# Nanobody variants against a polymerase nucleotidyl transferase domain-containing protein

Target, a polymerase nucleotidyl transferase domain-containing protein: MERKNHIVLPKDKIAEFCKRHHIRKLSLFGSCLHGDFGPESDIDLLVEFEPEHIPGLITLSGMEIELSEIIGRNVDLRTPEDLSRYFRKEVVESAEVQYVQ

Starting nanobody, numbered sequentially along the chain: ELQLVESGGGLVQAGGSLTVSCAASGRTDDIDAMGWSRQAPGKERELVAGIRRSGSTDVADTVKGRFTISRDNAKNTLYLQMNSLKPEDTAMYYCAARLSDGYAKNYRYWGQGTQVTVSG

All structures and binding effects described here were predicted by computation rather than measured.

## D32A and Y107S

The first candidate replaced binder Asp32 in CDR1, which lay against target Arg78 and Asp82 and formed a salt bridge with the arginine, and binder Tyr107 in CDR3, which had no stable target contact. The pair was a predicted improvement on the starting design and became the current lead.

Ala32 still touched target Asp82, and Ser107 hydrogen-bonded to target Asp76. Binder Arg98 gained a salt bridge to Asp76 and binder Ser100 a backbone hydrogen bond to target Ser84, while binder Asn106 lost its bonds to Asp76 and Arg78. Removing a negative charge beside Asp82 may have helped, as may the rearranged CDR3 contacts, but neither replacement was tested alone.

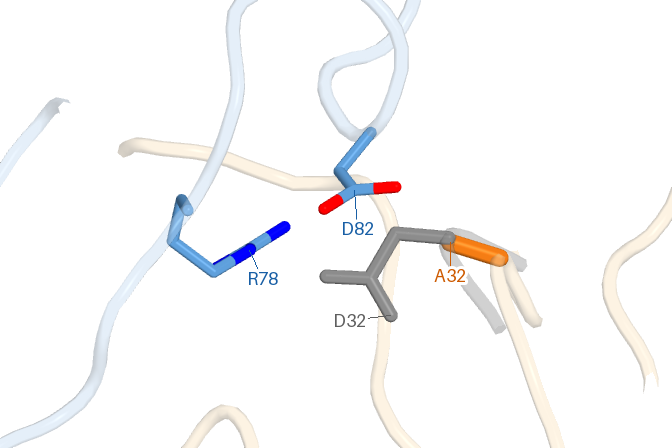
D32A with target Arg78 and Asp82, showing the old side chain in gray, the new one in orange and target residues in blue. Dashes in these pictures mark polar contacts in a single prediction; only those that persist from model to model count as bonds in the text.

## R98F and S100R

In CDR3, binder Arg98 formed salt bridges with target Glu64 and Asp76, bonded to the Leu77 backbone and rested against Arg78. Binder Ser100 touched target Leu83 and Ser84, bonding backbone to backbone with the latter. Against the current lead, predicted binding with R98F and S100R was weaker.

Phe98 met target Leu57 instead, while Arg100 lay against target Asp82 and Leu83, close to the positive Arg88. Lost salt bridges and new charge repulsion could both have contributed.

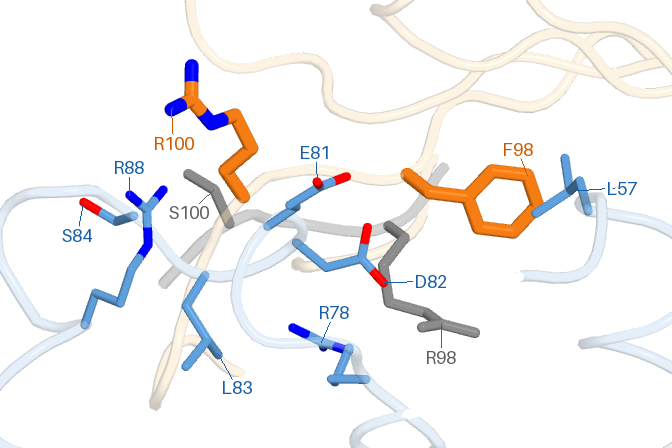
R98F and S100R with target Leu57, Arg78, Asp82, Leu83, Ser84 and Arg88.

## D58T and V59P

Binder Asp58 in CDR2 sat against target Gly56 and Ile58 and hydrogen-bonded to the backbone of Leu57 and Ile58. Its neighbor Val59 only grazed target Ile58. In the prediction, the candidate carrying D58T and V59P looked like a far worse binder than the current lead.

It could not be placed reliably on the target, so its contacts were unknown. Threonine may have failed to reproduce the carboxylate's hydrogen bonds, or proline may have distorted the binder's local backbone.

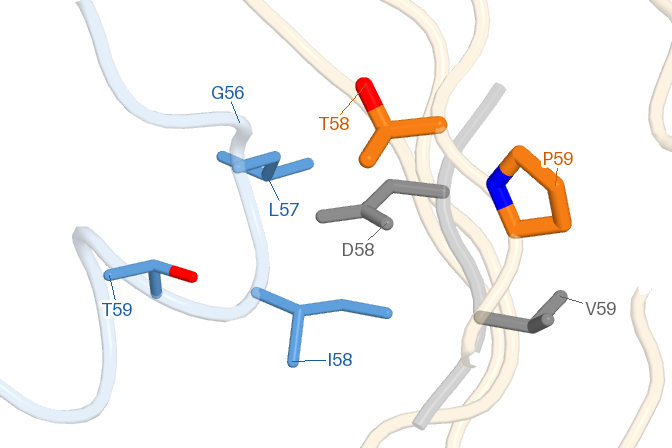
D58T and V59P with target Gly56, Leu57, Ile58 and Thr59.

## G102P

Binder Gly102 in CDR3 made only glancing contact with target Phe29, Gly30, Leu83 and Phe87. Modelling G102P suggested better binding than that of the current lead, and the replacement was carried forward.

Pro102 settled against target Phe29, Leu83 and Phe87, although binder Tyr103 stopped packing against target Glu90. The ring probably filled hydrophobic space that glycine had left open, and may also have stiffened the loop.

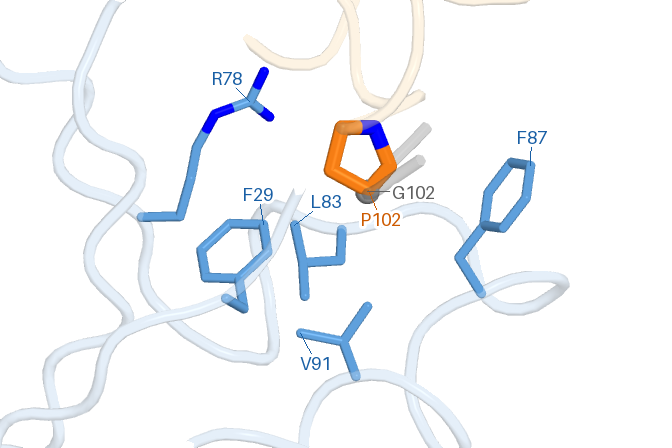
G102P with target Phe29, Arg78, Leu83, Phe87 and Val91.

## P102F

The next candidate exchanged binder Pro102, seated on target Phe29, Leu83 and Phe87, for phenylalanine. Incorporating P102F into the current lead was predicted to reduce affinity, so proline stayed.

Phe102 contacted target Phe29, Leu83 and Val91 but no longer Phe87, and binder Ser107 lost its bond to target Asp76. Hydrophobicity alone seemed insufficient here, with proline's compact shape or constrained backbone probably giving the better fit.

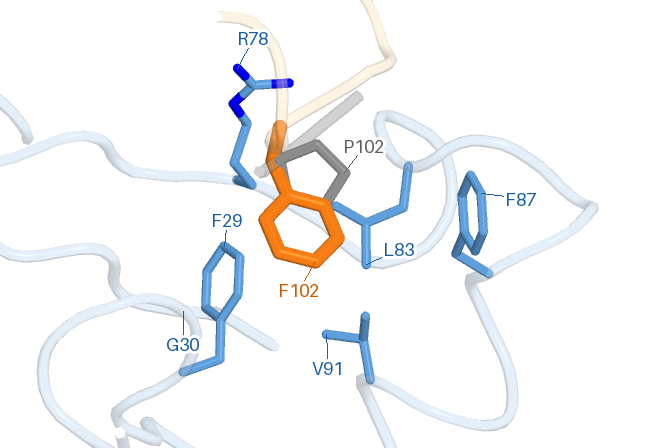
P102F with target Phe29, Leu83, Phe87 and Val91.

## Y103G

Binder Tyr103 in CDR3, which lay on the target's helical residues Phe87 and Val91, was changed to glycine. The predicted result of Y103G was poorer binding than with the current lead.

Gly103 had no lasting contact with the target. Removing the aromatic ring probably uncovered part of this hydrophobic surface.

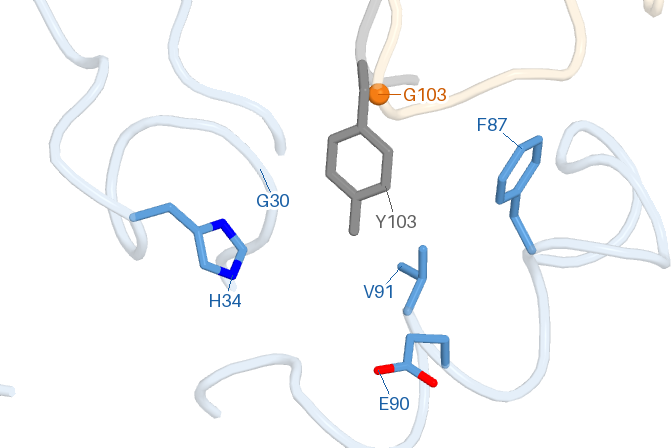
Y103G with target His34, Phe87, Glu90 and Val91.

## R98Y

This candidate changed binder Arg98 alone, the residue paired with target Glu64 and Asp76 and bonded to the Leu77 backbone. R98Y was a predicted regression from the current lead.

Like phenylalanine before it, Tyr98 touched target Leu57 and made none of those polar interactions. Arginine's attraction to the acidic residues apparently outweighed any repulsion from nearby target Arg78.

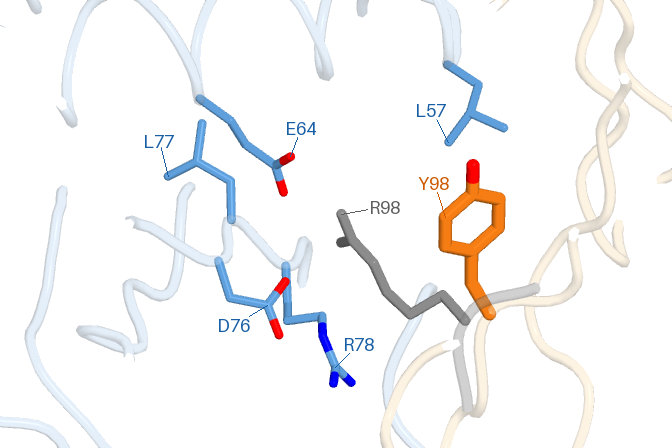
R98Y with target Leu57, Glu64, Asp76, Leu77 and Arg78.

## R52I and D101V

Binder Arg52 in CDR2 leaned on target Leu57 and formed a salt bridge with Asp82, while binder Asp101 in CDR3 touched target Phe87. With R52I and D101V, computed binding was weaker than for the current lead.

Ile52 scarcely reached target Leu57, and Val101 only brushed target Arg78, Asp82 and Ser84. Binder Tyr103 also lost target Phe87, and binder Ser107 its bond to target Asp76. The missing salt bridge was a plausible cause, though the effects of the replacements could not be separated.

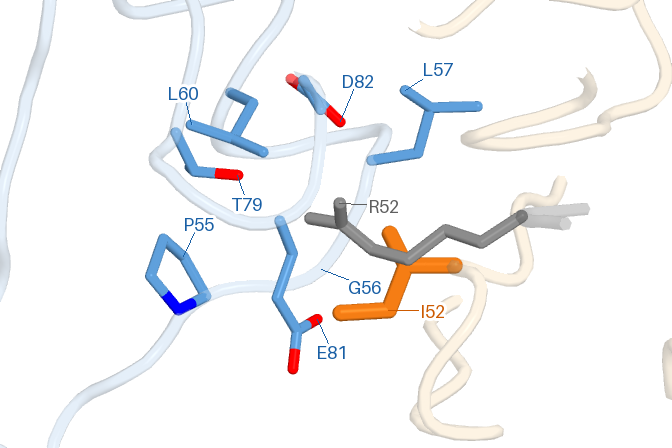
R52I with target Pro55, Leu57, Thr79 and Asp82.

## D101E and R108S

Binder Asp101 rested on target Phe87, and binder Arg108, later in CDR3, formed salt bridges with target Glu64 and Asp76. As modelled, the candidate with D101E and R108S looked like a worse binder than the current lead.

Glu101 preserved both the negative charge and the Phe87 contact, whereas Ser108 had no consistent target partner. This pointed to the lost salt bridges, without excluding a cost from D101E.

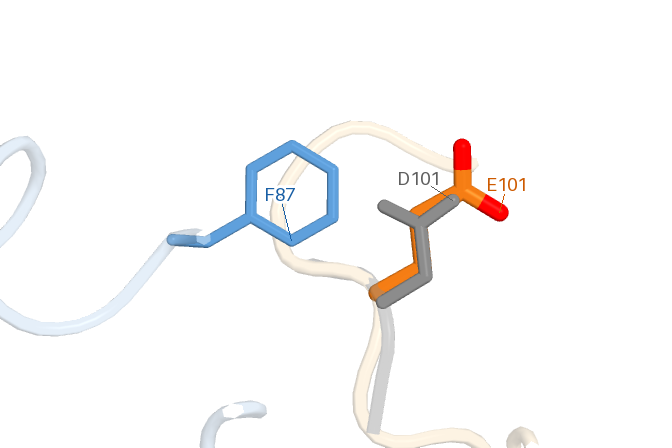
D101E with target Phe87.

## Y103S

Serine next took the place of binder Tyr103, which covered target Phe87 and Val91. Calculations on Y103S suggested poorer binding than that of the current lead.

Ser103 did not stay in contact with the target. As with glycine, the likely cost was the absent ring, for which a hydroxyl on a short side chain did not compensate.

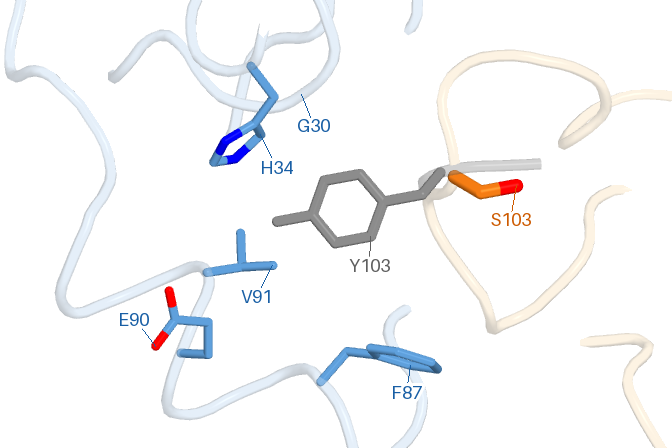
Y103S with target His34, Phe87, Glu90 and Val91.

## S100Y and S107H

Binder Ser100 touched target Ser84 and shared a backbone hydrogen bond with it, while binder Ser107 bonded to target Asp76. Adding S100Y and S107H to the current lead was predicted to lower affinity.

Tyr100 spread across target Asp82, Leu83 and Ser84, and a backbone hydrogen bond with target Arg78 replaced the one with Ser84. His107 kept the Asp76 bond, but binder Ala33 lost contact with target Leu57. The bulkier side chains may have shifted the loop enough to offset their added packing.

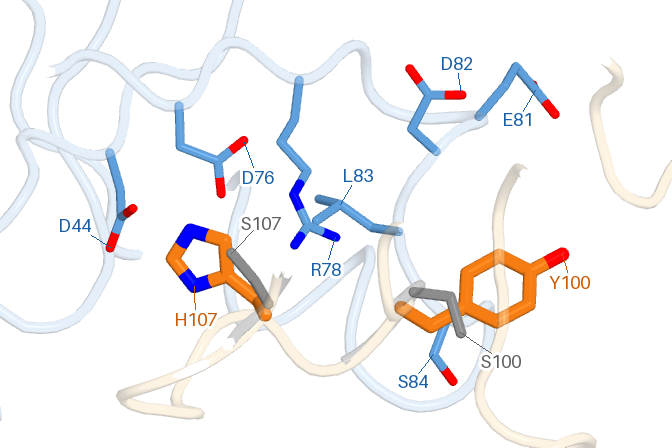
S100Y and S107H with target Asp76, Arg78, Asp82, Leu83 and Ser84.

## S100I

Binder Ser100, the backbone partner of target Ser84, was then replaced on its own. For S100I, the prediction came down to poorer binding than with the current lead.

Ile100 still touched Ser84 but, like tyrosine, traded that backbone bond for one with target Arg78, and binder Ala33 again lost target Leu57. The repeated pattern suggested that a small side chain let the binder backbone pair with Ser84.

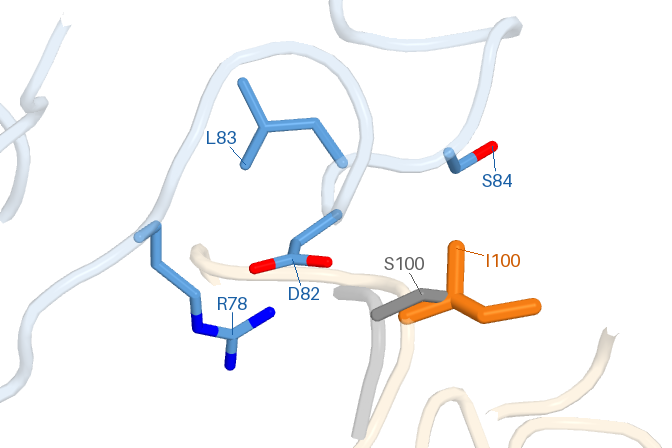
S100I with target Arg78, Asp82, Leu83 and Ser84.

## Y103K

Lysine replaced binder Tyr103 at its position against target Phe87 and Val91. In predicted binding, Y103K was a step back from the current lead.

Lys103 retained Phe87 and formed a salt bridge with target Glu90, but lost Val91. Together with the glycine and serine candidates, this implied that broad aromatic packing was worth more here than a new charge pair.

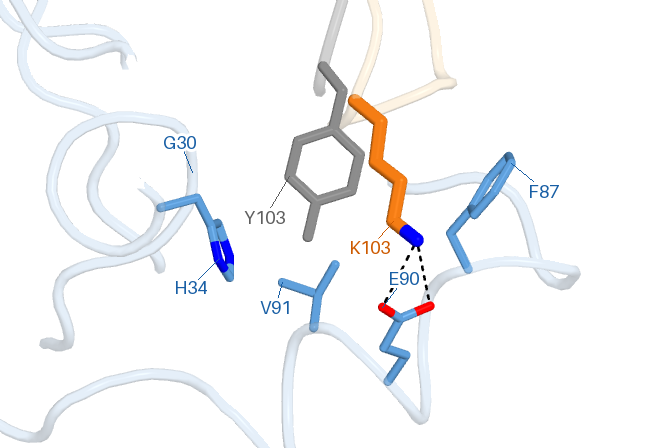
Y103K with target His34, Phe87, Glu90 and Val91.

## R108T

Binder Arg108, salt-bridged to target Glu64 and Asp76, was changed to threonine. Relative to the current lead, modelled binding with R108T was weaker.

Thr108 made no persistent target contact. This single replacement supported the inference that a long, positive side chain was needed to reach the acidic patch.

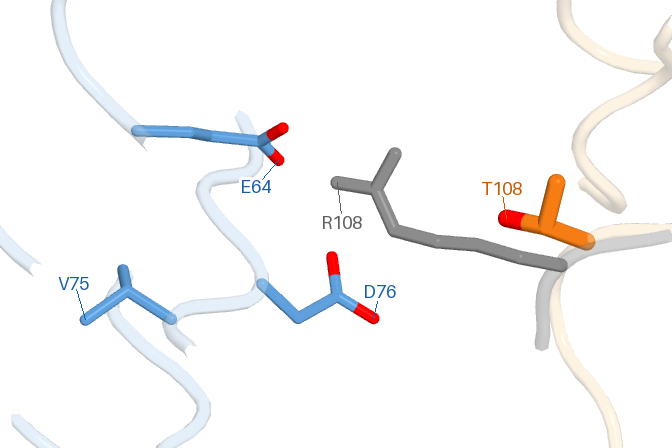
R108T with target Glu64, Val75 and Asp76.

## L99M

Binder Leu99 in CDR3 engaged the target through a backbone hydrogen bond with Arg78. The L99M candidate looked, by prediction, like neither a better nor a worse binder than the current lead, and was not kept.

Met99 made the same bond. An interaction through the backbone would plausibly be indifferent to an exchange of similar hydrophobic side chains.

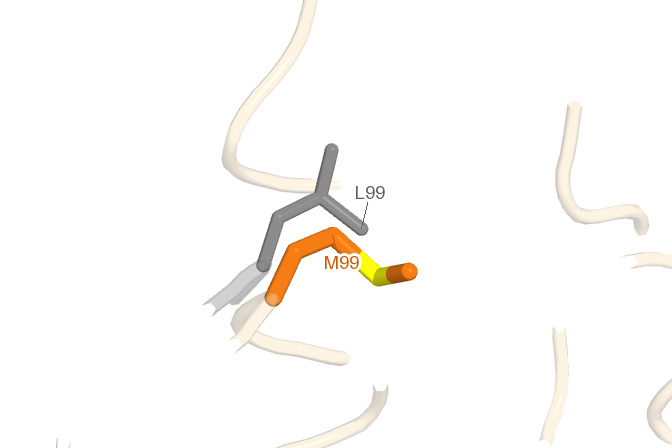
L99M, with no target residue near enough to be drawn.

## A33T

Binder Ala33 in CDR1 lay against target Leu57. Modelling A33T indicated better binding than that of the current lead, and the replacement was adopted.

Thr33 also touched Leu57, while binder Ala32, Ala60 and Pro102 gained contacts with target Asp82, Ile58 and Val91, respectively. The branched side chain may have made the fit snugger. Each added contact had also appeared in lower-ranked candidates, however, so the contacts did not fully explain the gain.

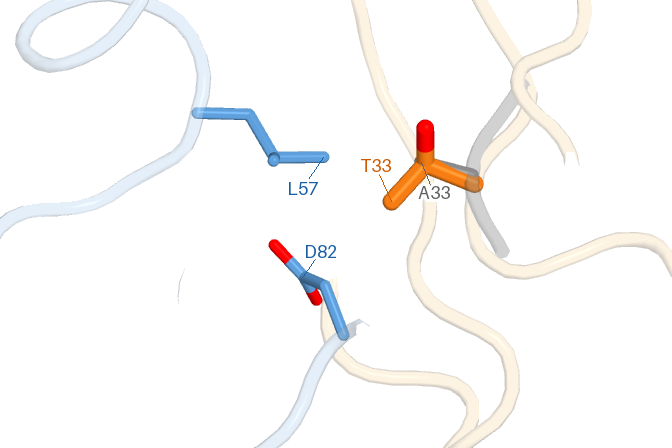
A33T with target Leu57 and Asp82.

## D101F and R108Y

In the current lead, binder Asp101 touched target Phe87 and binder Arg108 formed a salt bridge with target Glu64. Incorporating D101F and R108Y was predicted to reduce affinity.

Phe101 lay against target Ser84 and Phe87, but binder Tyr103 lost its own Phe87 contact, and Tyr108 only skimmed Glu64. Loss of the positive charge probably contributed, as in the other Arg108 candidates, and Phe101 may also have competed with Tyr103.

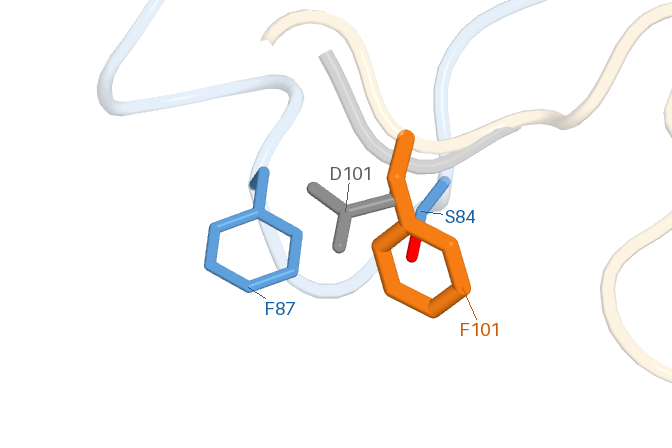
D101F with target Ser84 and Phe87.

## D32A, A33T, G102P and Y107S together

The best design carried these four replacements and ranked far above the start in predicted binding. Its interface was modelled with moderate confidence.

Final nanobody: ELQLVESGGGLVQAGGSLTVSCAASGRTDDIATMGWSRQAPGKERELVAGIRRSGSTDVADTVKGRFTISRDNAKNTLYLQMNSLKPEDTAMYYCAARLSDPYAKNSRYWGQGTQVTVSG

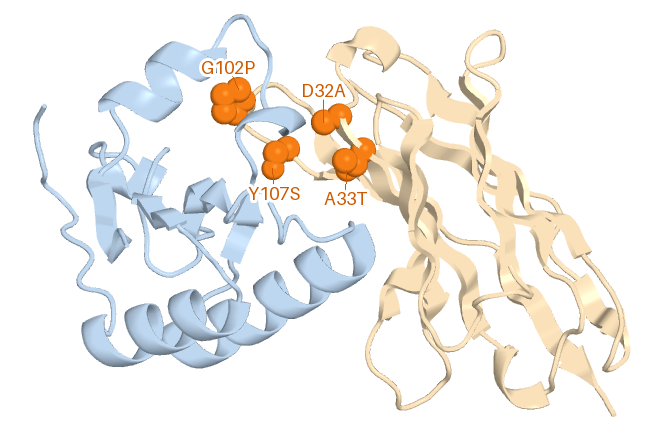
The final complex, with the target in pale blue, the binder in pale orange and side chains that differ from the start as orange spheres.

Against this target, the predictions favored arginines at binder positions 98 and 108, facing the acidic patch of target Glu64 and Asp76. They also favored a compact proline at 102 and an aromatic tyrosine at 103 over the hydrophobic surface of target Leu83, Phe87 and Val91. A small serine at 100 preserved backbone pairing with target Ser84, whereas position 99 accepted leucine or methionine. Binder Ala32 and Ser107 were supported only as a pair, and Asp101 was never varied alone.

Around target Leu57 and Ile58, threonine was preferred to alanine at binder position 33, and framework Leu47 and Ala60 supplied further packing. The best design retained binder Arg52 for its salt bridge with target Asp82, and binder Asp58, which bonded to the target backbone, although each was replaced only alongside another residue.

The predictions disfavored uncharged replacements at binder positions 98 and 108, larger side chains at 100 and 102, and loss of the ring at 103. The largest predicted loss came from changing binder Asp58 and Val59 together to threonine and proline.